The target was the putative auto-transporter adhesin head GIN domain-containing protein from Flavobacterium.

Target sequence: MKKHIIAFSLFAVSIMSAQTSKSLGTISKVTGFDQIEIHLVPSNENKIELRGTNSEAVELITKDGELKVRMPFGKMLKGDAITATVYFKALEAVEANEGSLVTSDATLKSALFDIIAKEGGKVDIVVEASKINIKTSSGGVVTLGGKTQTIDAVSTAGGILNAINCETQQATVTVNAGGQIDIKAYDVVDAKARAGGNITIYGKPKQVNEKTIFGGNIIVRRDKS

Starting minibinder sequence: MTPAERKKKMEEMLPYLEEVLAELKGMFEKERRKFLQALEVSEDNGFDGPTFAHAQRRGSYVSIVFVEQVRTMQMYPELQALIAQ

Here is the predicted structure of the unmutated complex.
Amino acid sequence: MKKHIIAFSLFAVSIMSAQTSKSLGTISKVTGFDQIEIHLVPSNENKIELRGTNSEAVELITKDGELKVRMPFGKMLKGDAITATVYFKALEAVEANEGSLVTSDATLKSALFDIIAKEGGKVDIVVEASKINIKTSSGGVVTLGGKTQTIDAVSTAGGILNAINCETQQATVTVNAGGQIDIKAYDVVDAKARAGGNITIYGKPKQVNEKTIFGGNIIVRRDKS
Amino acid sequence: MTPAERKKKMEEMLPYLEEVLAELKGMFEKERRKFLQALEVSEDNGFDGPTFAHAQRRGSYVSIVFVEQVRTMQMYPELQALIAQ
Repeated sequence: MKKHIIAFSLFAVSIMSAQTSKSLGTISKVTGFDQIEIHLVPSNENKIELRGTNSEAVELITKDGELKVRMPFGKMLKGDAITATVYFKALEAVEANEGSLVTSDATLKSALFDIIAKEGGKVDIVVEASKINIKTSSGGVVTLGGKTQTIDAVSTAGGILNAINCETQQATVTVNAGGQIDIKAYDVVDAKARAGGNITIYGKPKQVNEKTIFGGNIIVRRDKS
Repeated sequence: MTPAERKKKMEEMLPYLEEVLAELKGMFEKERRKFLQALEVSEDNGFDGPTFAHAQRRGSYVSIVFVEQVRTMQMYPELQALIAQ
């Protein structure tokens, strides 16, 4: 009978779905830590669902619209088996720290959107905005798709921005000390490499202002559009 | 380039190099402090797998910043060589 098959499946799902949904206050920024994988889902409510080994130990700190998702200090430092699904009404910023991952299957929409990846953190999202600000440092990686009017980006100390799938009109990009930025722009690019680092510019922009101070490299690629 | 143009270019480059070095020093001190804290936590837990792995990740962030400090400091001899021409 279907009920016996459903009961067996529900028993298995109940064991694996012993996740808890927790309501959040107003949030506008989500910040990950400790290798925790964060999935962002647009919704009519602000809530979080946690899954995985040690997920009950996750600290959720909400202050001034920022939700921090991390492991307790000094107690449990292995979040690599933990997935957090964050449902949000509206976001303007994301940050990934210490090997955490922030992703979404949806296109994130805002007038202004801020993205930070530090200490091996990774952000992989699609954004539609009027302006996007990006900072990457200490091995942090941002992979950005979508479209905007303006990108402002700084990559420092081995930080990486891959934004070739994010169309913009204007870009102001700076690499410091071994940073790497790849962008696609159609109008104006201001590109500065200060002490090493690489900037690669796609999109056949009408104007590129380049400044290489010491040891940096700025490449304008015309054969890839 | 004339000698005057070369000198002006060097004077423009030096402040940027020094600004980057100051930023990297601040980043290094921050990462070093976090690493030492993680190492203390690991020691308090008998260097168990999870806390030791966390300390090792913190050590890798220190190393990333340190490598960029060294590369940036090596630009001082290159700048001095350019001035000597």

All structures and binding effects described here came from computation, not experiment.

The first mutant, E23Q/P50W, changed the binder's Glu23, which grazed target Asn176, and Pro50, which rested against target Lys78. According to the structural model, the pair greatly decreased binding. No reliable bound arrangement emerged, so neither substitution could be singled out. The starting design remained the running best.

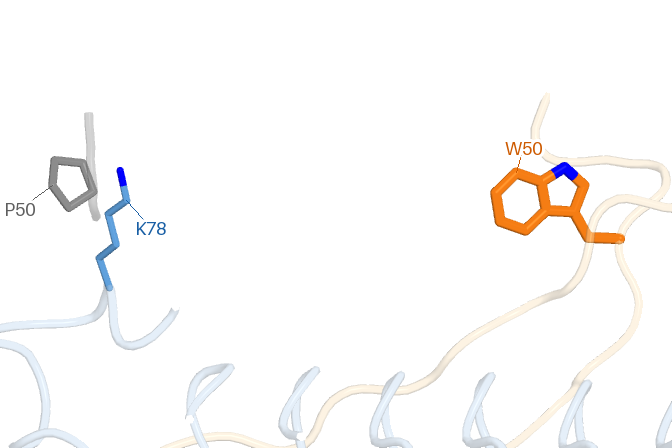
P50W overlaid on the earlier pose near target Lys78, with the old side chain gray, the new one orange and the target's residues blue. Dashes in these pictures mark polar contacts in a single prediction; some don't hold up in repeat predictions, and the text doesn't count them.

Y16E replaced a first-helix tyrosine that hydrogen-bonded to target Lys211 and lay against Ile213. The mutant was predicted to be affinity-enhancing and became the running best. The glutamate kept contact with Ile213 and formed salt bridges with target Lys192 and Arg194, suggesting that this basic patch suited a carboxylate better than an aromatic ring.

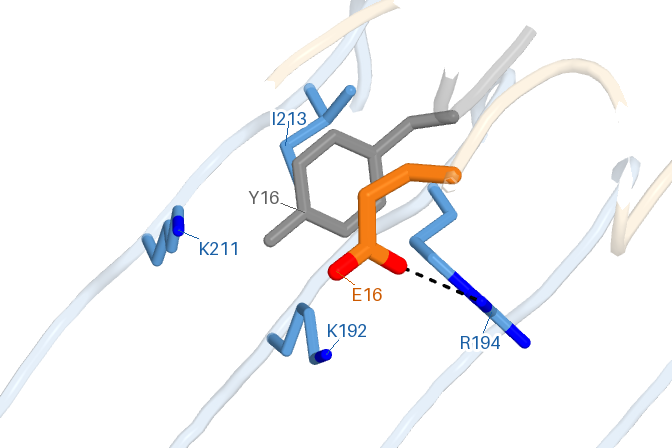
Y16E beside target Lys192, Arg194, Lys211 and Ile213.

R58M changed a second-helix arginine that formed salt bridges with target Glu98 and Glu119. It was a large computed loss for binding. Methionine found no lasting partner, the binder shifted, and its Tyr61 lost a hydrogen bond to the backbone of target Glu119. In this background, the charge pairs probably helped position the helix.

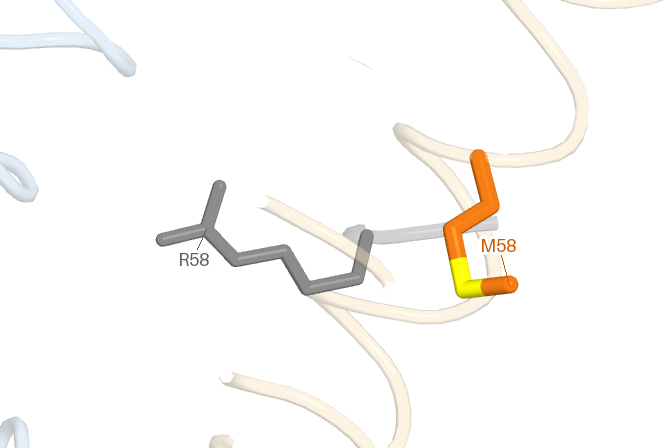
R58M, with the old binder overlaid on the new pose and no target residue near enough to draw.

V41L/R58M removed the same salt-bridging arginine and enlarged binder Val41, which touched target Phe73. Modelled binding fell sharply. Leucine still met Phe73, while methionine again had no stable contact, so the extra hydrophobic bulk apparently could not replace the lost charge pairs.

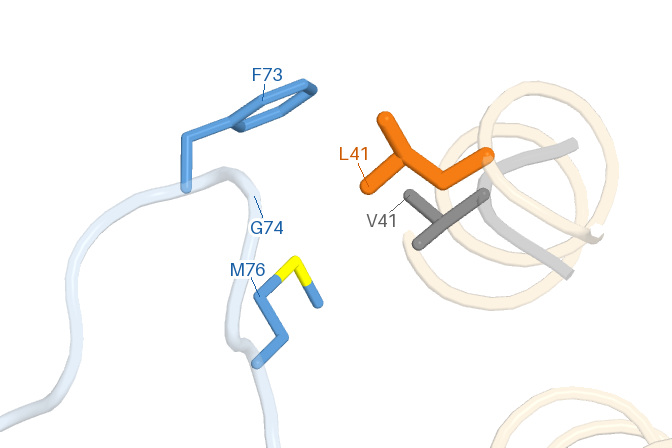
V41L beside target Phe73, Gly74 and Met76.

M10Y/R58M/Q80K combined the arginine substitution with changes at binder Met10 and Gln80, neither of which steadily touched the target. The mutant was predicted to be strongly affinity-lowering. None of the new side chains engaged the target, and the binder moved, much as with R58M alone.

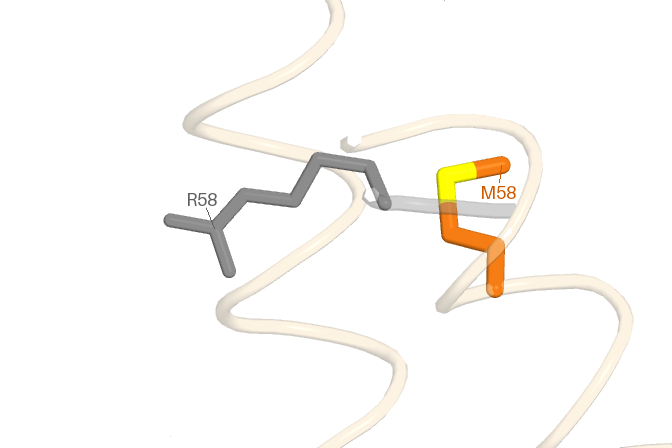
R58M within the triple mutant, with the old binder overlaid on the new pose.

R58H put histidine in place of the arginine bridging target Glu98 and Glu119. It was a predicted loss for binding. Histidine touched Glu119 without a salt bridge, and in the shifted pose binder Glu16 lost its pairing with target Lys192. A shorter, mostly neutral side chain probably could not anchor the helix as arginine had.

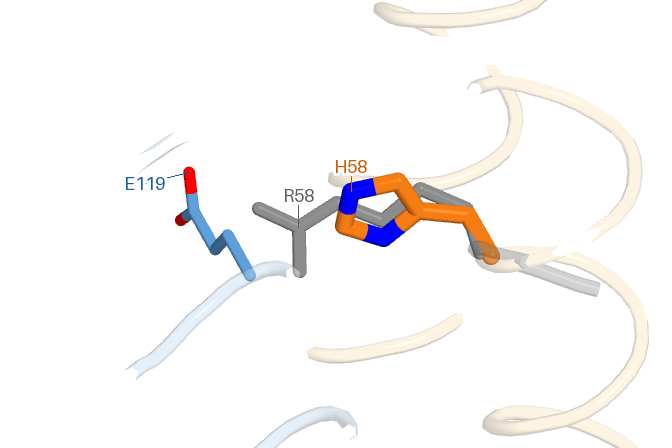
R58H near target Glu119, with the old binder overlaid on the new pose.

V41L/H54A altered two binder residues facing one target loop: Val41 against Phe73, and His54 against Met76 and Leu77. In the model, the pair increased binding, and both joined Y16E in the running best. Leucine reached Met76, alanine kept Leu77, and binder Glu31 and Asn45 gained hydrogen bonds to target Ser138 and Lys78, respectively. Redistributing bulk may have seated the loop better, although neither substitution was tested alone.

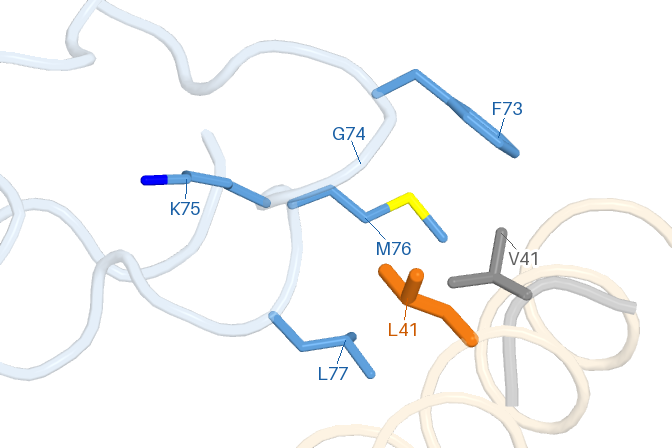
V41L beside the target loop from Phe73 to Leu77.

M10Y/A54H/R58M changed the binder's noncontacting Met10, its Ala54 against target Leu77, and its Arg58, now paired with target Asp34 and Glu98. The mutant was computed to be strongly affinity-lowering. Histidine only skimmed the loop, tyrosine brushed target Phe214, and methionine had no steady partner. The pose shifted, perhaps because bulk returned at position 54 as the salt bridges disappeared.

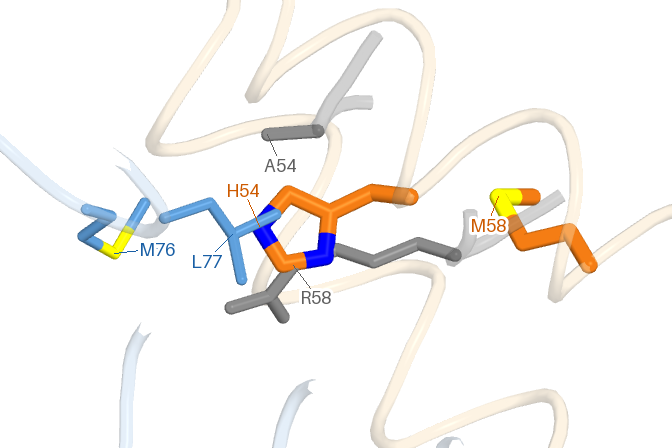
R58M and A54H with target Met76 and Leu77, the old binder overlaid on the new pose.

E19K reversed the charge of a first-helix glutamate paired with target Arg194. It was a modelled loss for binding. Lysine made only marginal contact with Arg194, and binder Glu16 lost its salt bridge to target Lys192, consistent with the basic patch repelling an added positive charge.

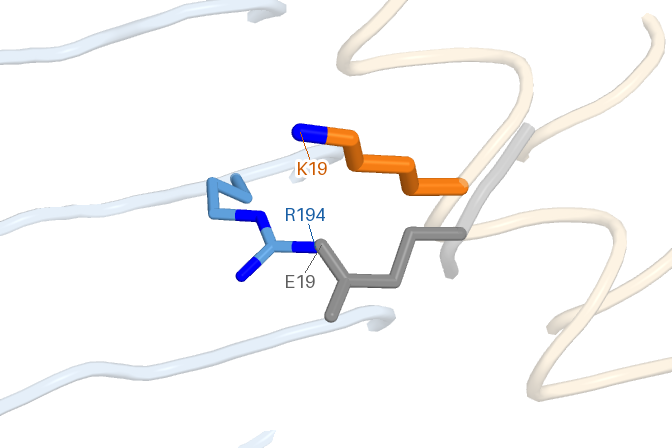
E19K beside target Arg194.

L17I exchanged a first-helix leucine lying against target Phe214 for its isomer. According to the model, binding decreased greatly. Isoleucine still touched Phe214, so the local contacts did not explain the drop. Its branching near the backbone may have disturbed helix packing, since binder Lys34 and Arg58 each lost a salt bridge farther away.

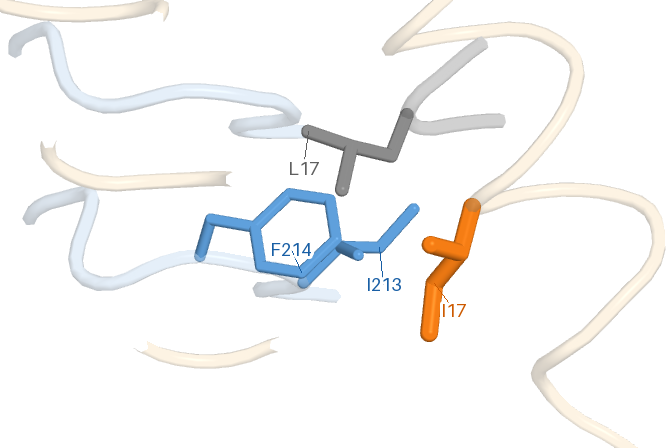
L17I beside target Ile213 and Phe214.

L79K replaced a second-helix leucine that also met target Phe214. The mutant was predicted to be severely affinity-lowering. No dependable pose was found, though a charged side chain was plausibly a poor fit for the hydrophobic cluster around that ring.

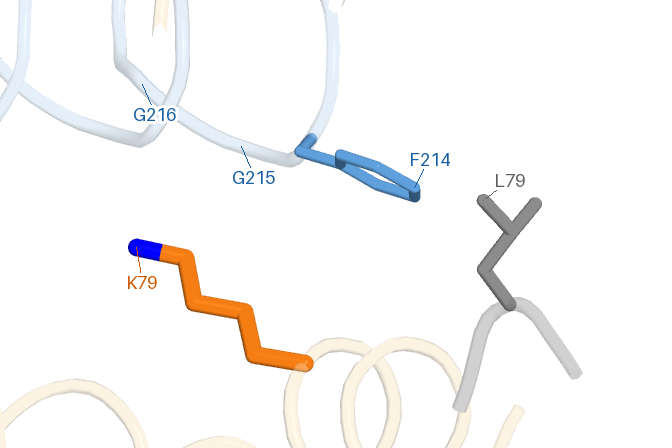
L79K overlaid on the earlier pose near target Phe214, Gly215 and Gly216.

E31L removed a first-helix glutamate that hydrogen-bonded to target Ser138 while sitting against the like-charged Glu119. It was a large predicted loss for binding. Leucine scarcely reached Glu119 and could not form the hydrogen bond. Keeping a polar group here seemed to matter more than relieving charge repulsion.

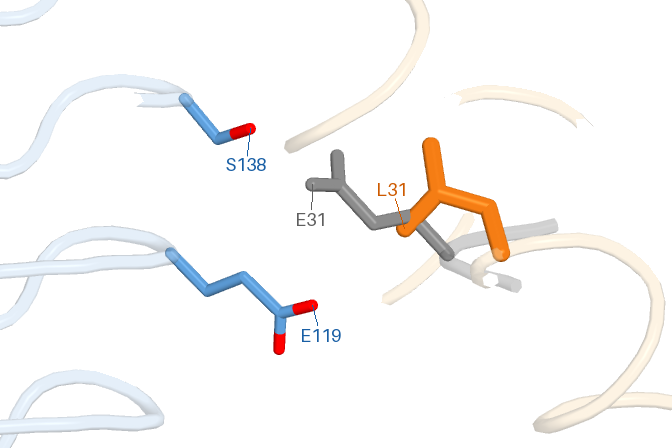
E31L beside target Glu119 and Ser138.

M13W enlarged a first-helix methionine nestled against target Ile213 and Phe214. Binding decreased in the model. Tryptophan touched both residues, but hydrogen bonds to target Ser138 and Lys78 disappeared elsewhere. The rigid ring may have nudged the helix where flexible methionine had fitted easily.

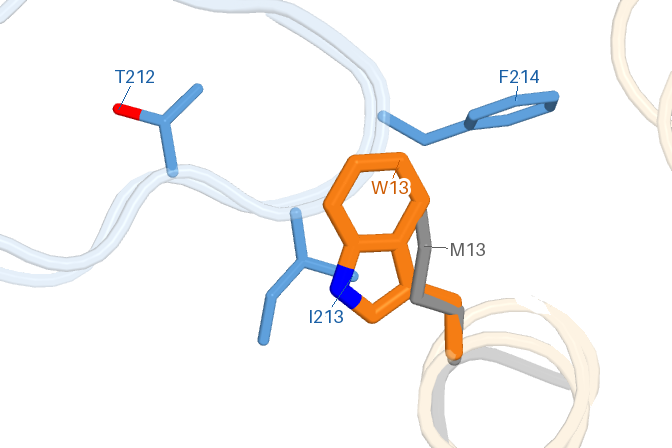
M13W beside target Thr212, Ile213 and Phe214.

E31L/R71A changed two hydrogen-bonding binder residues: Glu31, linked to target Ser138, and Arg71, linked to the backbone of target Ala195. The mutant was modelled as strongly affinity-lowering. Both bonds vanished and the binder shifted. Because E31L alone had already cost a great deal, the contribution of R71A remained unclear.

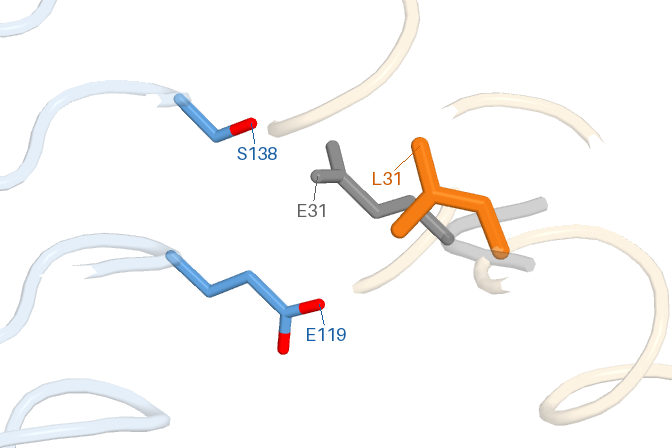
E31L within the double mutant, beside target Glu119 and Ser138.

I64F/L79E replaced binder Ile64, which lightly touched target Gly139, Ala157 and Gly158, and binder Leu79, which met target Phe214. It was a large computed loss for binding. The pose moved, and neither new residue held a contact. As with L79K, a charge may have disrupted packing around Phe214, though the bulky phenylalanine could also have contributed.

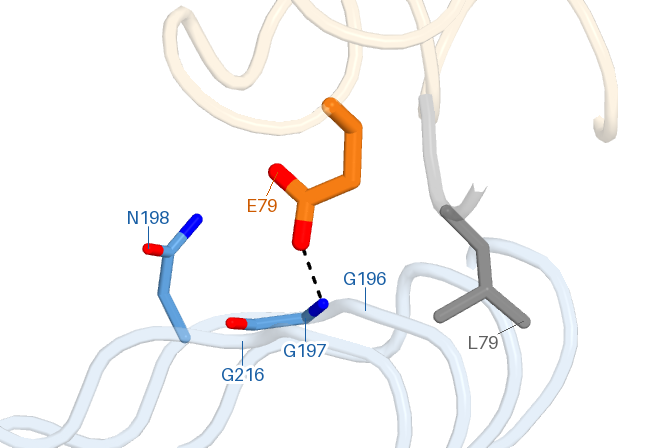
L79E near target Gly196, Gly197, Asn198 and Gly216, with the old binder overlaid on the new pose.

M10Y/R58M/Q80K was then made on the running best carrying V41L/H54A. Binder Arg58 paired with target Asp34 and Glu98, while binder Met10 and Gln80 had no steady partners. According to the structural model, binding increased, and all three substitutions were kept. Methionine brushed target Leu77, Glu98 and Glu119, the other two stayed off the interface, and the pose held. Binder Glu23 and Arg57 gained packing against target Thr156 and Gln35, respectively. Every earlier R58M mutant had carried His54, so alanine there may have made the arginine dispensable, but the gain could not be assigned to one substitution.

This mutant, Y16E/V41L/H54A/M10Y/R58M/Q80K in full, was the overall best and was predicted to bind far better than the start.

Final sequence: MTPAERKKKYEEMLPELEEVLAELKGMFEKERRKFLQALELSEDNGFDGPTFAAAQRMGSYVSIVFVEQVRTMQMYPELKALIAQ

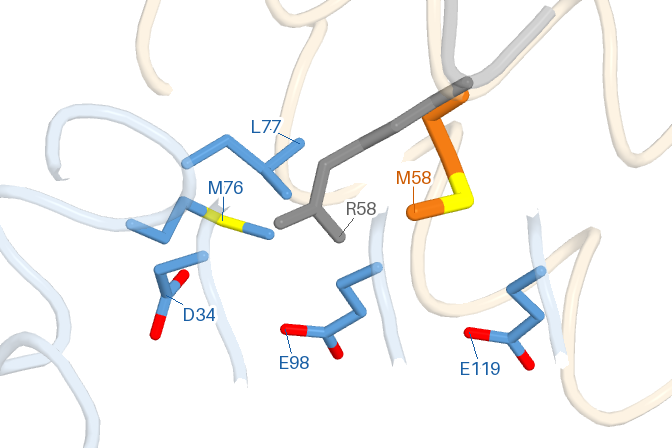
R58M beside target Asp34, Met76, Leu77, Glu98 and Glu119.



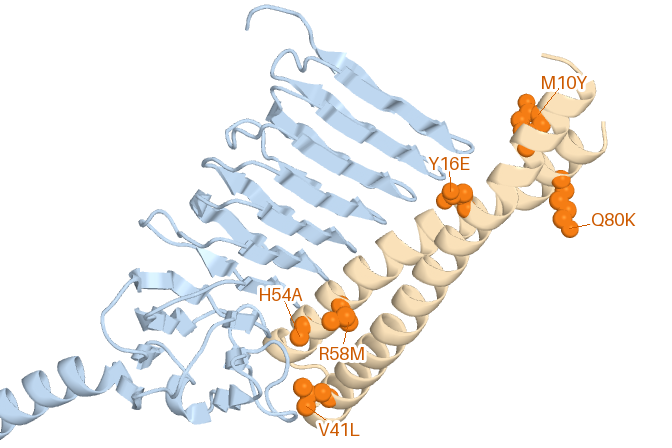
The final complex, with the target pale blue, the binder pale orange and side chains differing from the start as orange spheres.

The predictions favored a binder that surrounded target Ile213 and Phe214 with well-fitted hydrophobic side chains: Met13, Leu17, Met75 and Leu79. They favored glutamates at binder positions 16 and 19, facing the target's Lys192 and Arg194 patch, and a hydrogen-bonding glutamate at 31, facing target Ser138. Along the target loop from Phe73 to Lys78, they preferred binder Leu41 together with a small Ala54. Position 58 depended on context: arginine did best while His54 was present, and methionine succeeded only alongside Leu41, Ala54, Tyr10 and Lys80. The predictions argued against tryptophan at binder position 13, isoleucine at 17, lysine at 19, leucine at 31 and charge at 79.